Client: The target is the cupin domain-containing protein from Gemmatimonadota bacterium, possibly one domain of it.
Target sequence: MAHCRSTRGANTLLALFLVAACTEAPPADAPAEDGATQLDAEVAVEPAAEANVFHPGDALPWGEPNNGMRYLALYGQSSAGGAPFVFRLEVQPGFELAPHTHPITEHMTVLSGNFFVGIGETFDRQAATAYGPGSYLAIAAGVPAYMWVEEETVVQVHGVGPLTTDFITPPEG
Starting sequence, a 69-residue minibinder: MKQPKLTKEEQLEMIMKFFIFQMNIFFAENEEKLKAGPSGMTEEEKEELIKQMMHIMKQFLEGLEKALR

Modelled complex:
């Protein structure tokens, strides 16, 4: 168990505490070359190269509508810590999010429609502002925000993950 | 904060809408992994999906509990 990695584990990569994990079966395509744990294994595994991503505007791979929403994944995954992500939402009237926070800055660009956004722990429609196409918002980590739409609206969201979400329960009376 | 206090029905609706939104994002972002099933995922990927789902469910249940008090 204790390898000489303790010193090297301070380097990097960590990161990937994973290498030592034994899968239930070797990957079916993995060559049976042993040496498994040198792996090289230390955190020194080469990070996967980031790939270019191209989505022509007339061929966007929107997901199927579900409960008045469509999701478009453009880059990465919003749940992945330390990694960039980009997605879009197309939402219909009735879309409404109660006050919530994220642990990272959430960047939003309105592409069509009108996106109503307010800052605070209480849903207050009078304190919100409507943001039309071309608008950009950055809501800092830990800042509570709420939002809704009154017409079909498309917003692009980007940041460096994780875009985990913490709901703020309205205060009891 | 001068907002009128939400009725219990309004609180439940906001919690439900938020839960549905989070579930939509979860399924949409993980569609390919979920279609491939557990055999197409590493142990780390499975654990991460479970953690994400547990987080969503925890907030939903906590919200419901508070709204129903």
């Amino acid at each position: 168990m204790a390898h000489c990695r303790s010193t090297r584990g301070a380097n990097t990569l960590l990161a990937l505490f994973l290498v030592a994990a034994c899968t239930e079966a070797p990957p079916a395509d993995a060559p049976a070359e042993d040496g498994a744990t040198q792996l090289d294994a230390e955190v020194a595994v080469e990070p996967a190269a980031e790939a270019n991503v191209f989505h022509p505007g007339d061929a966007l791979p929107w997901g199927e509508p579900n409960n008045g929403m469509r999701y478009l994944a453009l880059y990465g995954q919003s749940s992945a810590g330390g990694a960039p992500f980009v997605f879009r939402l197309e939402v219909q009237p009735g879309f409404e999010l109660a006050p919530h926070t994220h642990p990272i800055t959430e960047h939003m660009t309105v592409l069509s429609g009108n996106f109503f956004v307010g800052i605070g722990e209480t849903f207050d429609r009078q304190a919100a502002t409507a943001y039309g196409p071309g608008s950009y918002l950055a809501i800092a980590a830990g800042v509570p925000a709420y939002m809704w739409v009154e017409e079909e609206t498309v917003v692009q969201v980007h940041g460096v993950g994780p875009l985990t979400t913490d709901f703020i329960t309205p205060p009891e009376g | 904060m001068k907002q009128p206090k939400l009725t219990k029905e309004e609180q439940l609706e906001m919690i439900m809408k938020f839960f549905i939104f989070q579930m939509n994002i979860f399924f949409a972002e993980n569609e390919e992994k979920l279609k491939a099933g557990p055999s197409g995922m590493t142990e780390e990927e499975k654990e991460e999906l479970i953690k994400q789902m547990m987080h969503i469910m925890k907030q939903f249940l906590e919200g419901l509990e508070k709204a129903l008090r």

Consultant: Every structure and every binding outcome discussed here is computed by structure prediction; nothing has been measured.

Client: Take I20V, N24T and K33E, all on the binder's helix 1. In the parent sequence, binder I20 rests against target N67, N24 hydrogen-bonds to target N66 and touches M69, and K33 only grazes target Q77. What does this mutant do?

Consultant: The combined edits are predicted to be neutral, so the parent sequence stays unchanged. V20 still rests against target N67. T24 keeps touching N66 and M69 but now hydrogen-bonds to N67, and E33 is as marginal as K33 was. A likely reason is that valine stays hydrophobic and threonine can still hydrogen-bond.

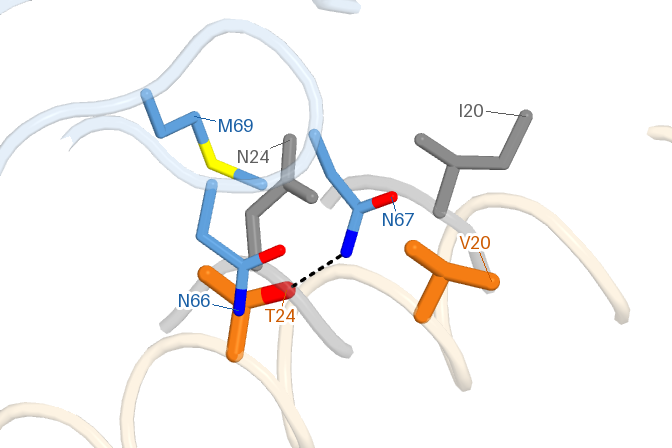
Binder edits I20V and N24T beside target residues N66, N67 and M69, with the old side chains in gray, the new ones in orange and the target in blue. The close-ups each come from a single predicted structure, whose polar contacts are dashed; the text follows the consensus of the predictions, so the two can differ.

Client: Next, I20V again, with F21L on helix 1, H55Y on helix 2 and R69K at the C-terminal end. Binder F21 lies against target M69, L89, F95 and L97. H55 hydrogen-bonds to the backbone of target T165 and to D166, while R69 has no steady contact.

Consultant: Predicted affinity decreases sharply, and none of the edits is kept. The binder shifts on the target. L21 gives up M69 but reaches Y71, and Y55 touches P162 and T164 without either of histidine's hydrogen bonds. V20 leaves N67, K69 still has no contact, and the binder's N-terminal loop loses target P170 and G173. Since I20V also sits in a neutral mutant, suspicion falls more on F21L and H55Y, but nothing separates those two.

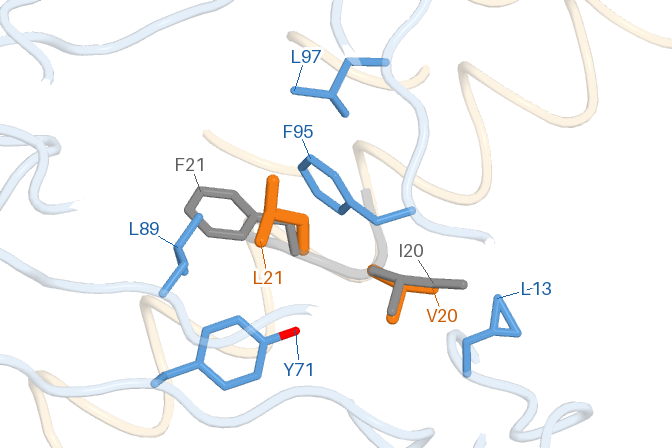
Binder edits I20V and F21L near target L13, Y71, L89, F95 and L97, with the old binder laid onto the new pose.

Client: Now Q11R on helix 1, with K46R and I50S on helix 2. None of the old residues touches the target steadily.

Consultant: This mutant is predicted to strengthen binding, and all three edits enter the parent sequence. R11 now contacts target P170 and E172. R46 comes only loosely near T23, A25 and P26, and S50 near T23. The positive charge of R11 probably suits the negative E172, though the edits are not tested apart and the whole pose shifts.

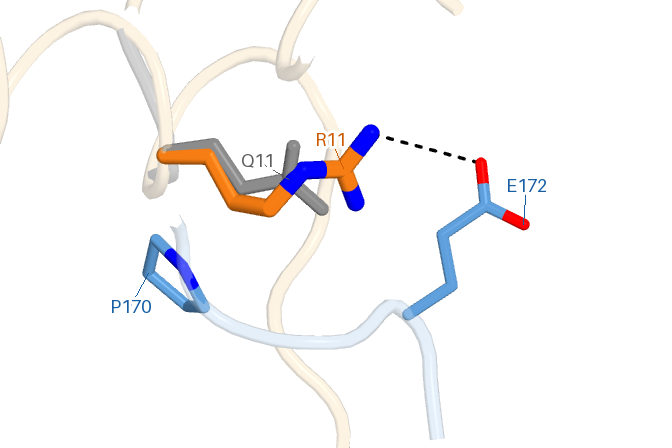
Binder edit Q11R near target P170 and E172, with the old binder laid onto the new pose.

Client: On that new parent sequence, try I15W on helix 1, with K66Q and A67K near the end of helix 2. Binder I15 sits on target F167, K66 touches target T169, and A67 skims T169.

Consultant: The model finds this one less likely to bind, so the parent sequence stands. W15 still covers F167, and Q66 even adds a hydrogen bond to T169, while K67 loses its slight contact. Elsewhere, binder N24 no longer hydrogen-bonds to the backbone of target N66. These contacts don't clearly explain the drop; tryptophan's extra bulk may be a factor.

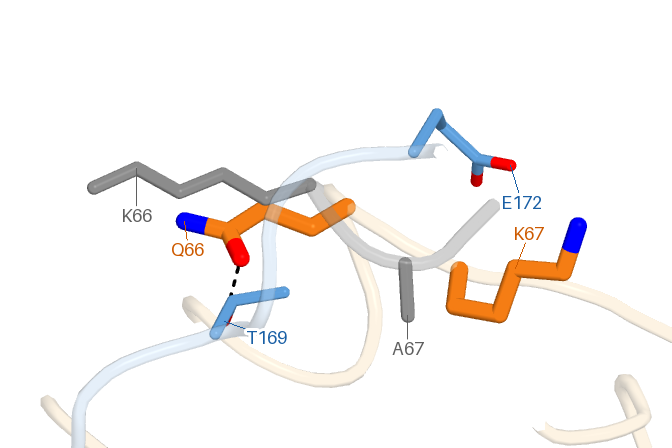
Binder edits K66Q and A67K near target T169 and E172.

Client: What about N24H and E29T on helix 1, with H55Q on helix 2? Binder N24 hydrogen-bonds to target N66 and touches M69. E29 hydrogen-bonds to target S78 through its side chain and to Q77 through its backbone. H55 still bonds to D166 and the backbone of T165.

Consultant: The predicted effect is strongly negative. The model no longer settles on a trustworthy placement for the binder, so there are no new contacts to interpret. Three polar contact residues change together, and this mutant can't say which one matters most.

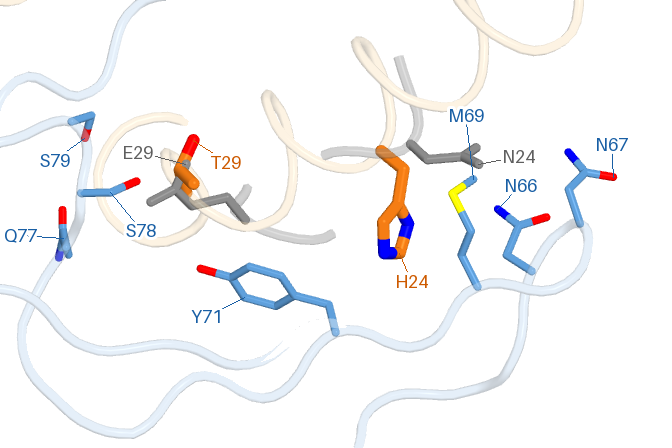
Binder edits N24H and E29T near target N66, N67, M69, Y71, Q77, S78 and S79.

Client: Then L6Y in the N-terminal loop, I25F on helix 1, and L61I and G63A on helix 2. Binder L6 touches target P170, I25 lies on target M69 and Y71, L61 touches nothing on the target, and G63 just reaches F167 and T169.

Consultant: The combination is predicted to be beneficial, and all four edits join the parent sequence. Y6 spreads over target T122, P170 and P171 and hydrogen-bonds to the backbone of F123. F25 lies on Y71, F87 and L89, and A63 rests on F167; I61 still has no contact. Binder K17 also trades its hydrogen bond to the backbone of target G94 for a salt bridge with E96. The larger aromatic side chains probably cover more hydrophobic surface, but no single edit can claim the gain.

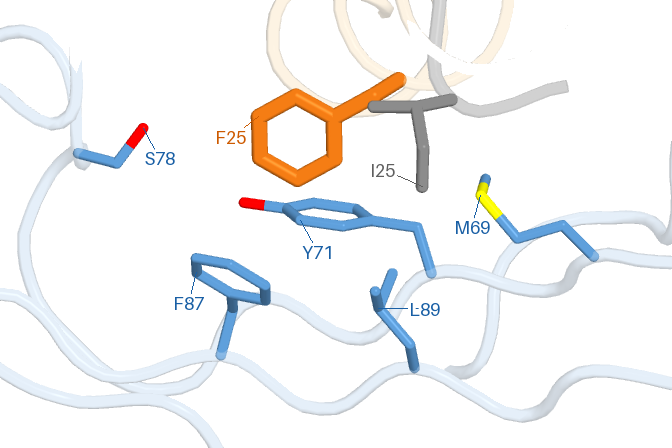
Binder edit I25F near target M69, Y71, S78, F87 and L89.

Client: With those in place, consider Q22N, F25I and K33Y on helix 1, plus H55R on helix 2. Binder Q22 touches target T165, F25 covers Y71, F87 and L89, and K33 hydrogen-bonds to Q77. H55 touches T164 and bonds to D166 and the backbone of T165.

Consultant: Binding is predicted to weaken, and the parent sequence is kept. I25 returns to target M69 and Y71, leaving F87 and L89. N22 and Y33 keep only slight contacts, and R55 holds T164 but neither hydrogen bond. Isoleucine's smaller, non-aromatic side chain may cover the patch less well, though H55R is an equally good suspect.

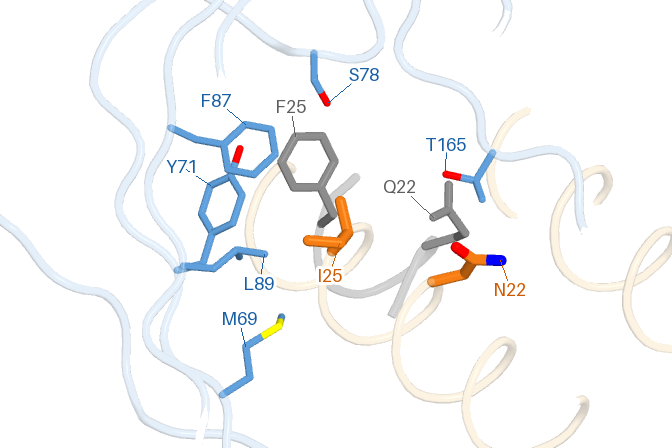
Binder edits Q22N and F25I near target M69, Y71, S78, F87, L89 and T165.

Client: Next, K2L and Q3N in the N-terminal loop, P38Y in the loop between the helices, and R46V on helix 2. Binder K2 and Q3 come close to target G173 without really engaging it; P38 and R46 have no steady contact.

Consultant: The model sees no real change, so the parent sequence remains. None of the four new residues holds the target, although binder M14 loses its contact with target F123 as the pose moves. The simplest inference is that positions away from the interface have little direct effect.

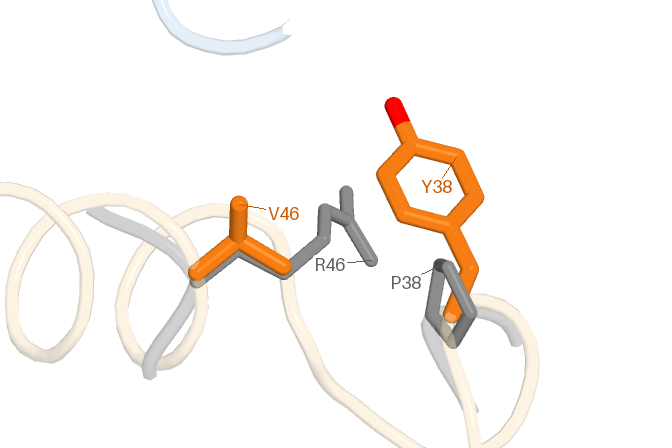
Binder edits P38Y and R46V, with the old binder laid onto the new pose and no target residue close enough to be drawn.

Client: How about Y6F in the loop, E29Q on helix 1, and L64I and K66N on helix 2? Binder Y6 touches target T122, P170 and P171 and bonds to the backbone of F123. E29 touches Y71, Q77 and S78 and hydrogen-bonds to S78. L64 is out of contact, and K66 touches T169.

Consultant: Again the predicted effect is neutral, and the parent sequence is unchanged. F6 loses the side-chain hydrogen bond but keeps T122 and P171, adds F123, and gains a backbone-to-backbone hydrogen bond with G173. Q29 keeps Y71 and a hydrogen bond to S78, N66 only skims T169, and I64 stays clear of the target. Phenylalanine keeps the aromatic ring, which may be why losing the hydroxyl costs little.

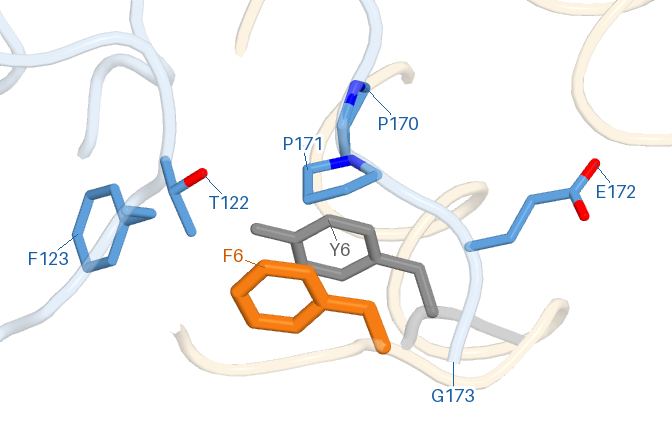
Binder edit Y6F near target T122, F123, P170, P171, E172 and G173.

Client: Now K5G in the loop, M14F and N24A on helix 1, and K66E on helix 2. Binder K5 hovers near target T122, P171, E172 and G173. M14 lies on A98, F123 and P170, N24 bonds to N66 and touches M69, and K66 touches T169.

Consultant: Predicted affinity hardly moves, so these edits are not adopted. F14 covers the same three target residues as M14. A24 loses the hydrogen bond and keeps only faint contact with N66 and M69, G5 stays marginal, and E66 adds a hydrogen bond to T169. Phenylalanine probably replaces methionine easily because both are large and hydrophobic.

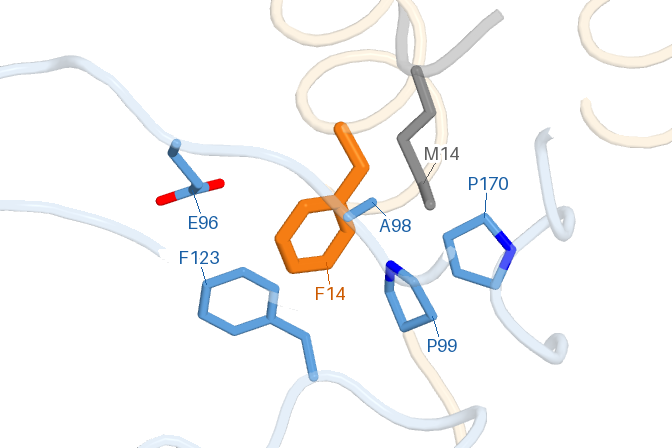
Binder edit M14F near target E96, A98, P99, F123 and P170.

Client: Try R11Q and E29D on helix 1 with E47M on helix 2. Binder R11 touches target P170 and E172, E29 touches Y71, Q77 and S78 with hydrogen bonds to S78, and E47 has no target contact.

Consultant: This mutant is predicted to be deleterious, and the parent sequence stays. Q11 leaves E172 and only skims P170 and P171. D29 touches and hydrogen-bonds to Y71 but loses Q77 and S78, and M47 remains out of contact. Losing the positive charge opposite E172 may contribute, but E29D changes at the same time.

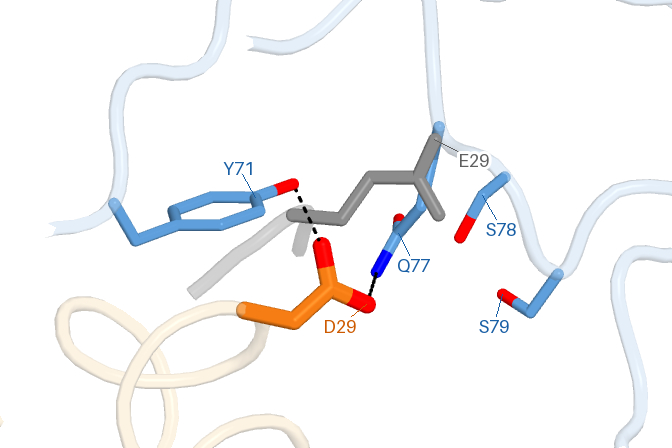
Binder edit E29D near target Y71, Q77, S78 and S79.

Client: What if K5L and Y6F in the loop are combined with M14F and L34A on helix 1? The old contacts at 5, 6 and 14 are as before, and binder L34 has none with the target.

Consultant: By the model, the result is a tie, and the parent sequence holds. L5 settles on target P171 and G173, with a backbone-to-backbone hydrogen bond to E172. F6 touches T122, F123 and P171, F14 adds E96 to its contacts, and A34 touches nothing. The contacts don't show why these additions bring no predicted gain.

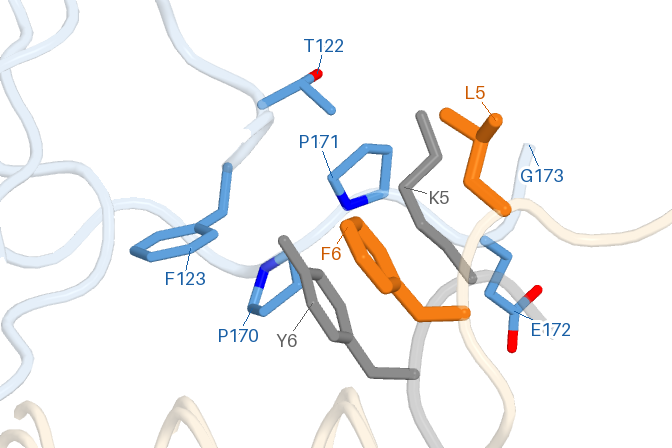
Binder edits K5L and Y6F near target T122, F123, P170, P171, E172 and G173.

Client: And K5G in the loop with F27I and K33L on helix 1? Binder K5 is marginal, F27 has no steady target contact, and K33 hydrogen-bonds to target Q77.

Consultant: No meaningful change is predicted, and the parent sequence continues. G5 remains marginal near P171, E172 and G173, I27 is still out of contact, and L33 loses Q77 altogether. Leucine cannot hydrogen-bond through its side chain, so the K33 bond to Q77 appears to add little.

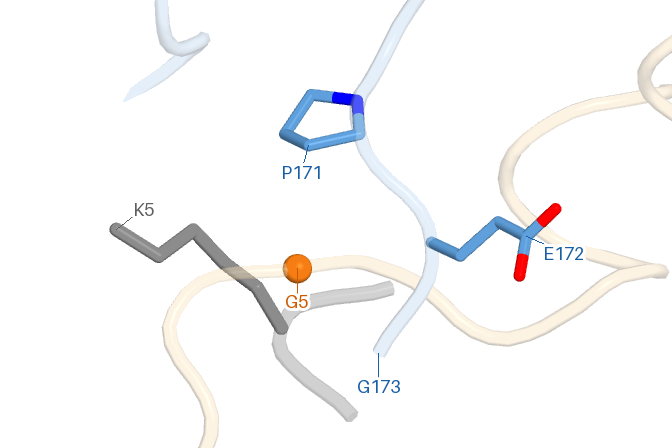
Binder edit K5G near target P171, E172 and G173, with the old binder laid onto the new pose.

Client: Next come K5R in the loop and F19A and E29R on helix 1. Binder F19 touches target F167; E29 holds Y71, Q77 and S78.

Consultant: The model expects weaker binding, so the parent sequence is retained. A19 no longer reaches F167. R29 keeps Y71 and a hydrogen bond to S78 but leaves Q77, and R5 only grazes G173. Binder K17 also loses its salt bridge with target E96. Alanine is probably too small to replace phenylalanine at F167, though the other edits may share the blame.

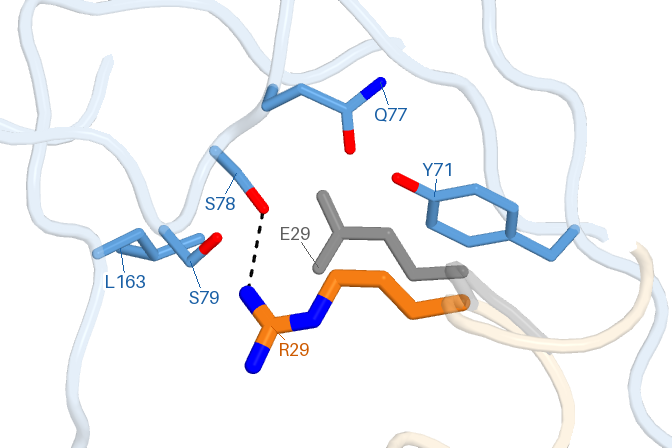
Binder edit E29R near target Y71, Q77, S78, S79 and L163.

Client: Consider E29S on helix 1, with L49V and K66R on helix 2. Binder E29 has its usual contacts with target Y71, Q77 and S78, L49 has none, and K66 touches T169.

Consultant: Predicted binding is essentially level, and the parent sequence is not replaced. S29 keeps only Y71, losing the hydrogen bonds to S78. R66 touches T169 and now hydrogen-bonds to it, while V49 stays out of contact. So E29's hydrogen bonds look helpful at most, not indispensable.

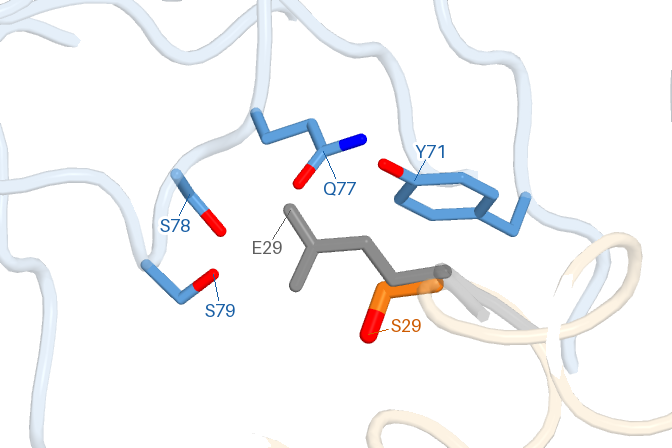
Binder edit E29S near target Y71, Q77, S78 and S79.

Client: Then F25H on helix 1, with E44P, K51G and H55P on helix 2. Binder F25 covers target Y71, F87 and L89, E44 just meets V45, and K51 has no contact. H55 touches T164 and bonds to D166 and the backbone of T165.

Consultant: The mutant is less likely to bind, by the model, and the parent sequence stays. H25 keeps Y71 and F87 and gains a hydrogen bond to S78, but loses L89. P55 loses every steady contact, and neither P44 nor G51 makes one. Proline and glycine tend to disturb helices, which may add to the lost contacts.

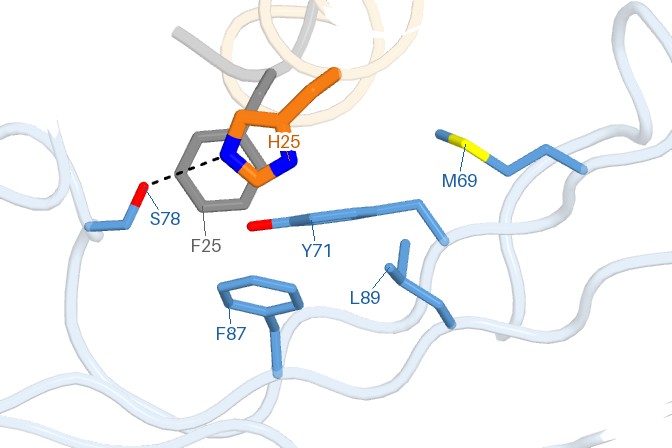
Binder edit F25H near target M69, Y71, S78, F87 and L89.

Client: What of N24F, E29L and L34A on helix 1 with F60E on helix 2? Binder N24 bonds to target N66 and touches M69, and E29 is as before. Neither L34 nor F60 touches the target steadily.

Consultant: A large loss of affinity is predicted, and the parent sequence remains. F24 spreads over target N66, M69, R70, Y71 and L89, yet L29 only skims Y71, S78 and S79. A34 and E60 make no contact. Binder F19 loses F167, Q22 loses T165, and F25 loses L89. The bulky F24 may displace its neighbors, but the edits can't be judged separately.

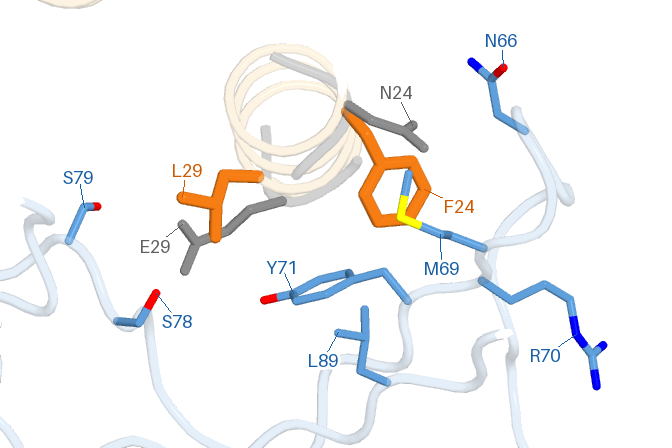
Binder edits N24F and E29L near target N66, M69, R70, Y71, S78, S79 and L89.

Client: And F19Y on helix 1, with K58R and A63Y on helix 2? Binder F19 and A63 both touch target F167, while K58 has no steady contact.

Consultant: Predicted affinity decreases, so nothing is adopted. Y19 loses F167, while Y63 covers F167 and T169; R58 stays out of contact. Binder M14 also loses target F123. The larger Y63 may crowd out residue 19, but that is only an inference.

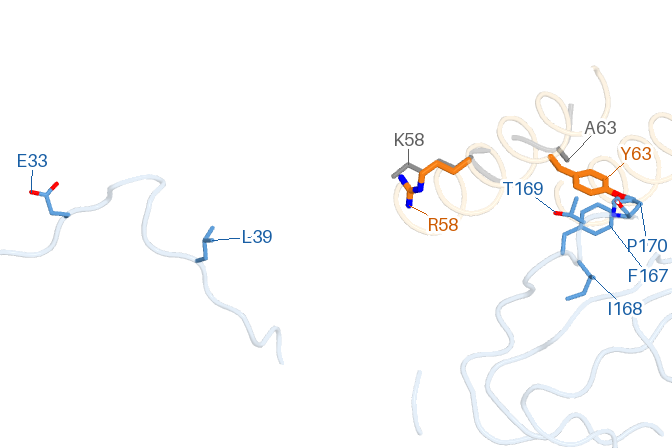
Binder edits K58R and A63Y near target E33, L39, F167, I168, T169 and P170.

Client: So which sequence comes out best?

Consultant: The best is the parent sequence carrying Q11R, K46R and I50S, then L6Y, I25F, L61I and G63A. It is predicted to bind far more strongly than the starting design.
Final sequence: MKQPKYTKEERLEMIMKFFIFQMNFFFAENEEKLKAGPSGMTEEEREELSKQMMHIMKQFIEALEKALR

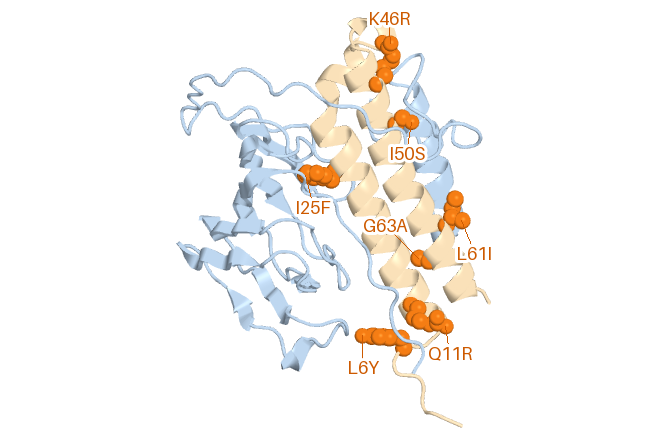
The whole final complex, with the target in pale blue, the binder in pale orange and the side chains that differ from the start as orange spheres.

Client: What does this target want from a binder?

Consultant: The predictions favor a hydrophobic face on helix 1. Binder F18, F21 and F25 cover target M69, Y71, F87, L89, F95 and L97. At 25, phenylalanine arrives in a stronger mutant, and both isoleucine and histidine appear in weaker ones, always with other edits. F19 deserves the same caution: alanine and tyrosine both lose target F167 in weaker mutants.

Near target T164 to D166, histidine at binder 55 is the safest choice. Tyrosine, glutamine, arginine and proline all appear in weaker mutants, though never alone.

Around target T122 and P170 to E172, the predictions favor an aromatic residue at binder 6, where phenylalanine does about as well as tyrosine, and a large hydrophobic one at 14, methionine or phenylalanine. Arginine at 11 suits the negative E172: it arrives with a gain, and its removal coincides with a loss, both times in company.

The polar edge is more forgiving. Position 24 tolerates threonine or alanine, and 29 tolerates glutamine or serine; phenylalanine at 24 and leucine at 29 are best avoided, since they share a sharply weaker mutant. Positions 5, 33 and 66 accept varied side chains with little predicted change, so they offer room for other needs but little promise of affinity.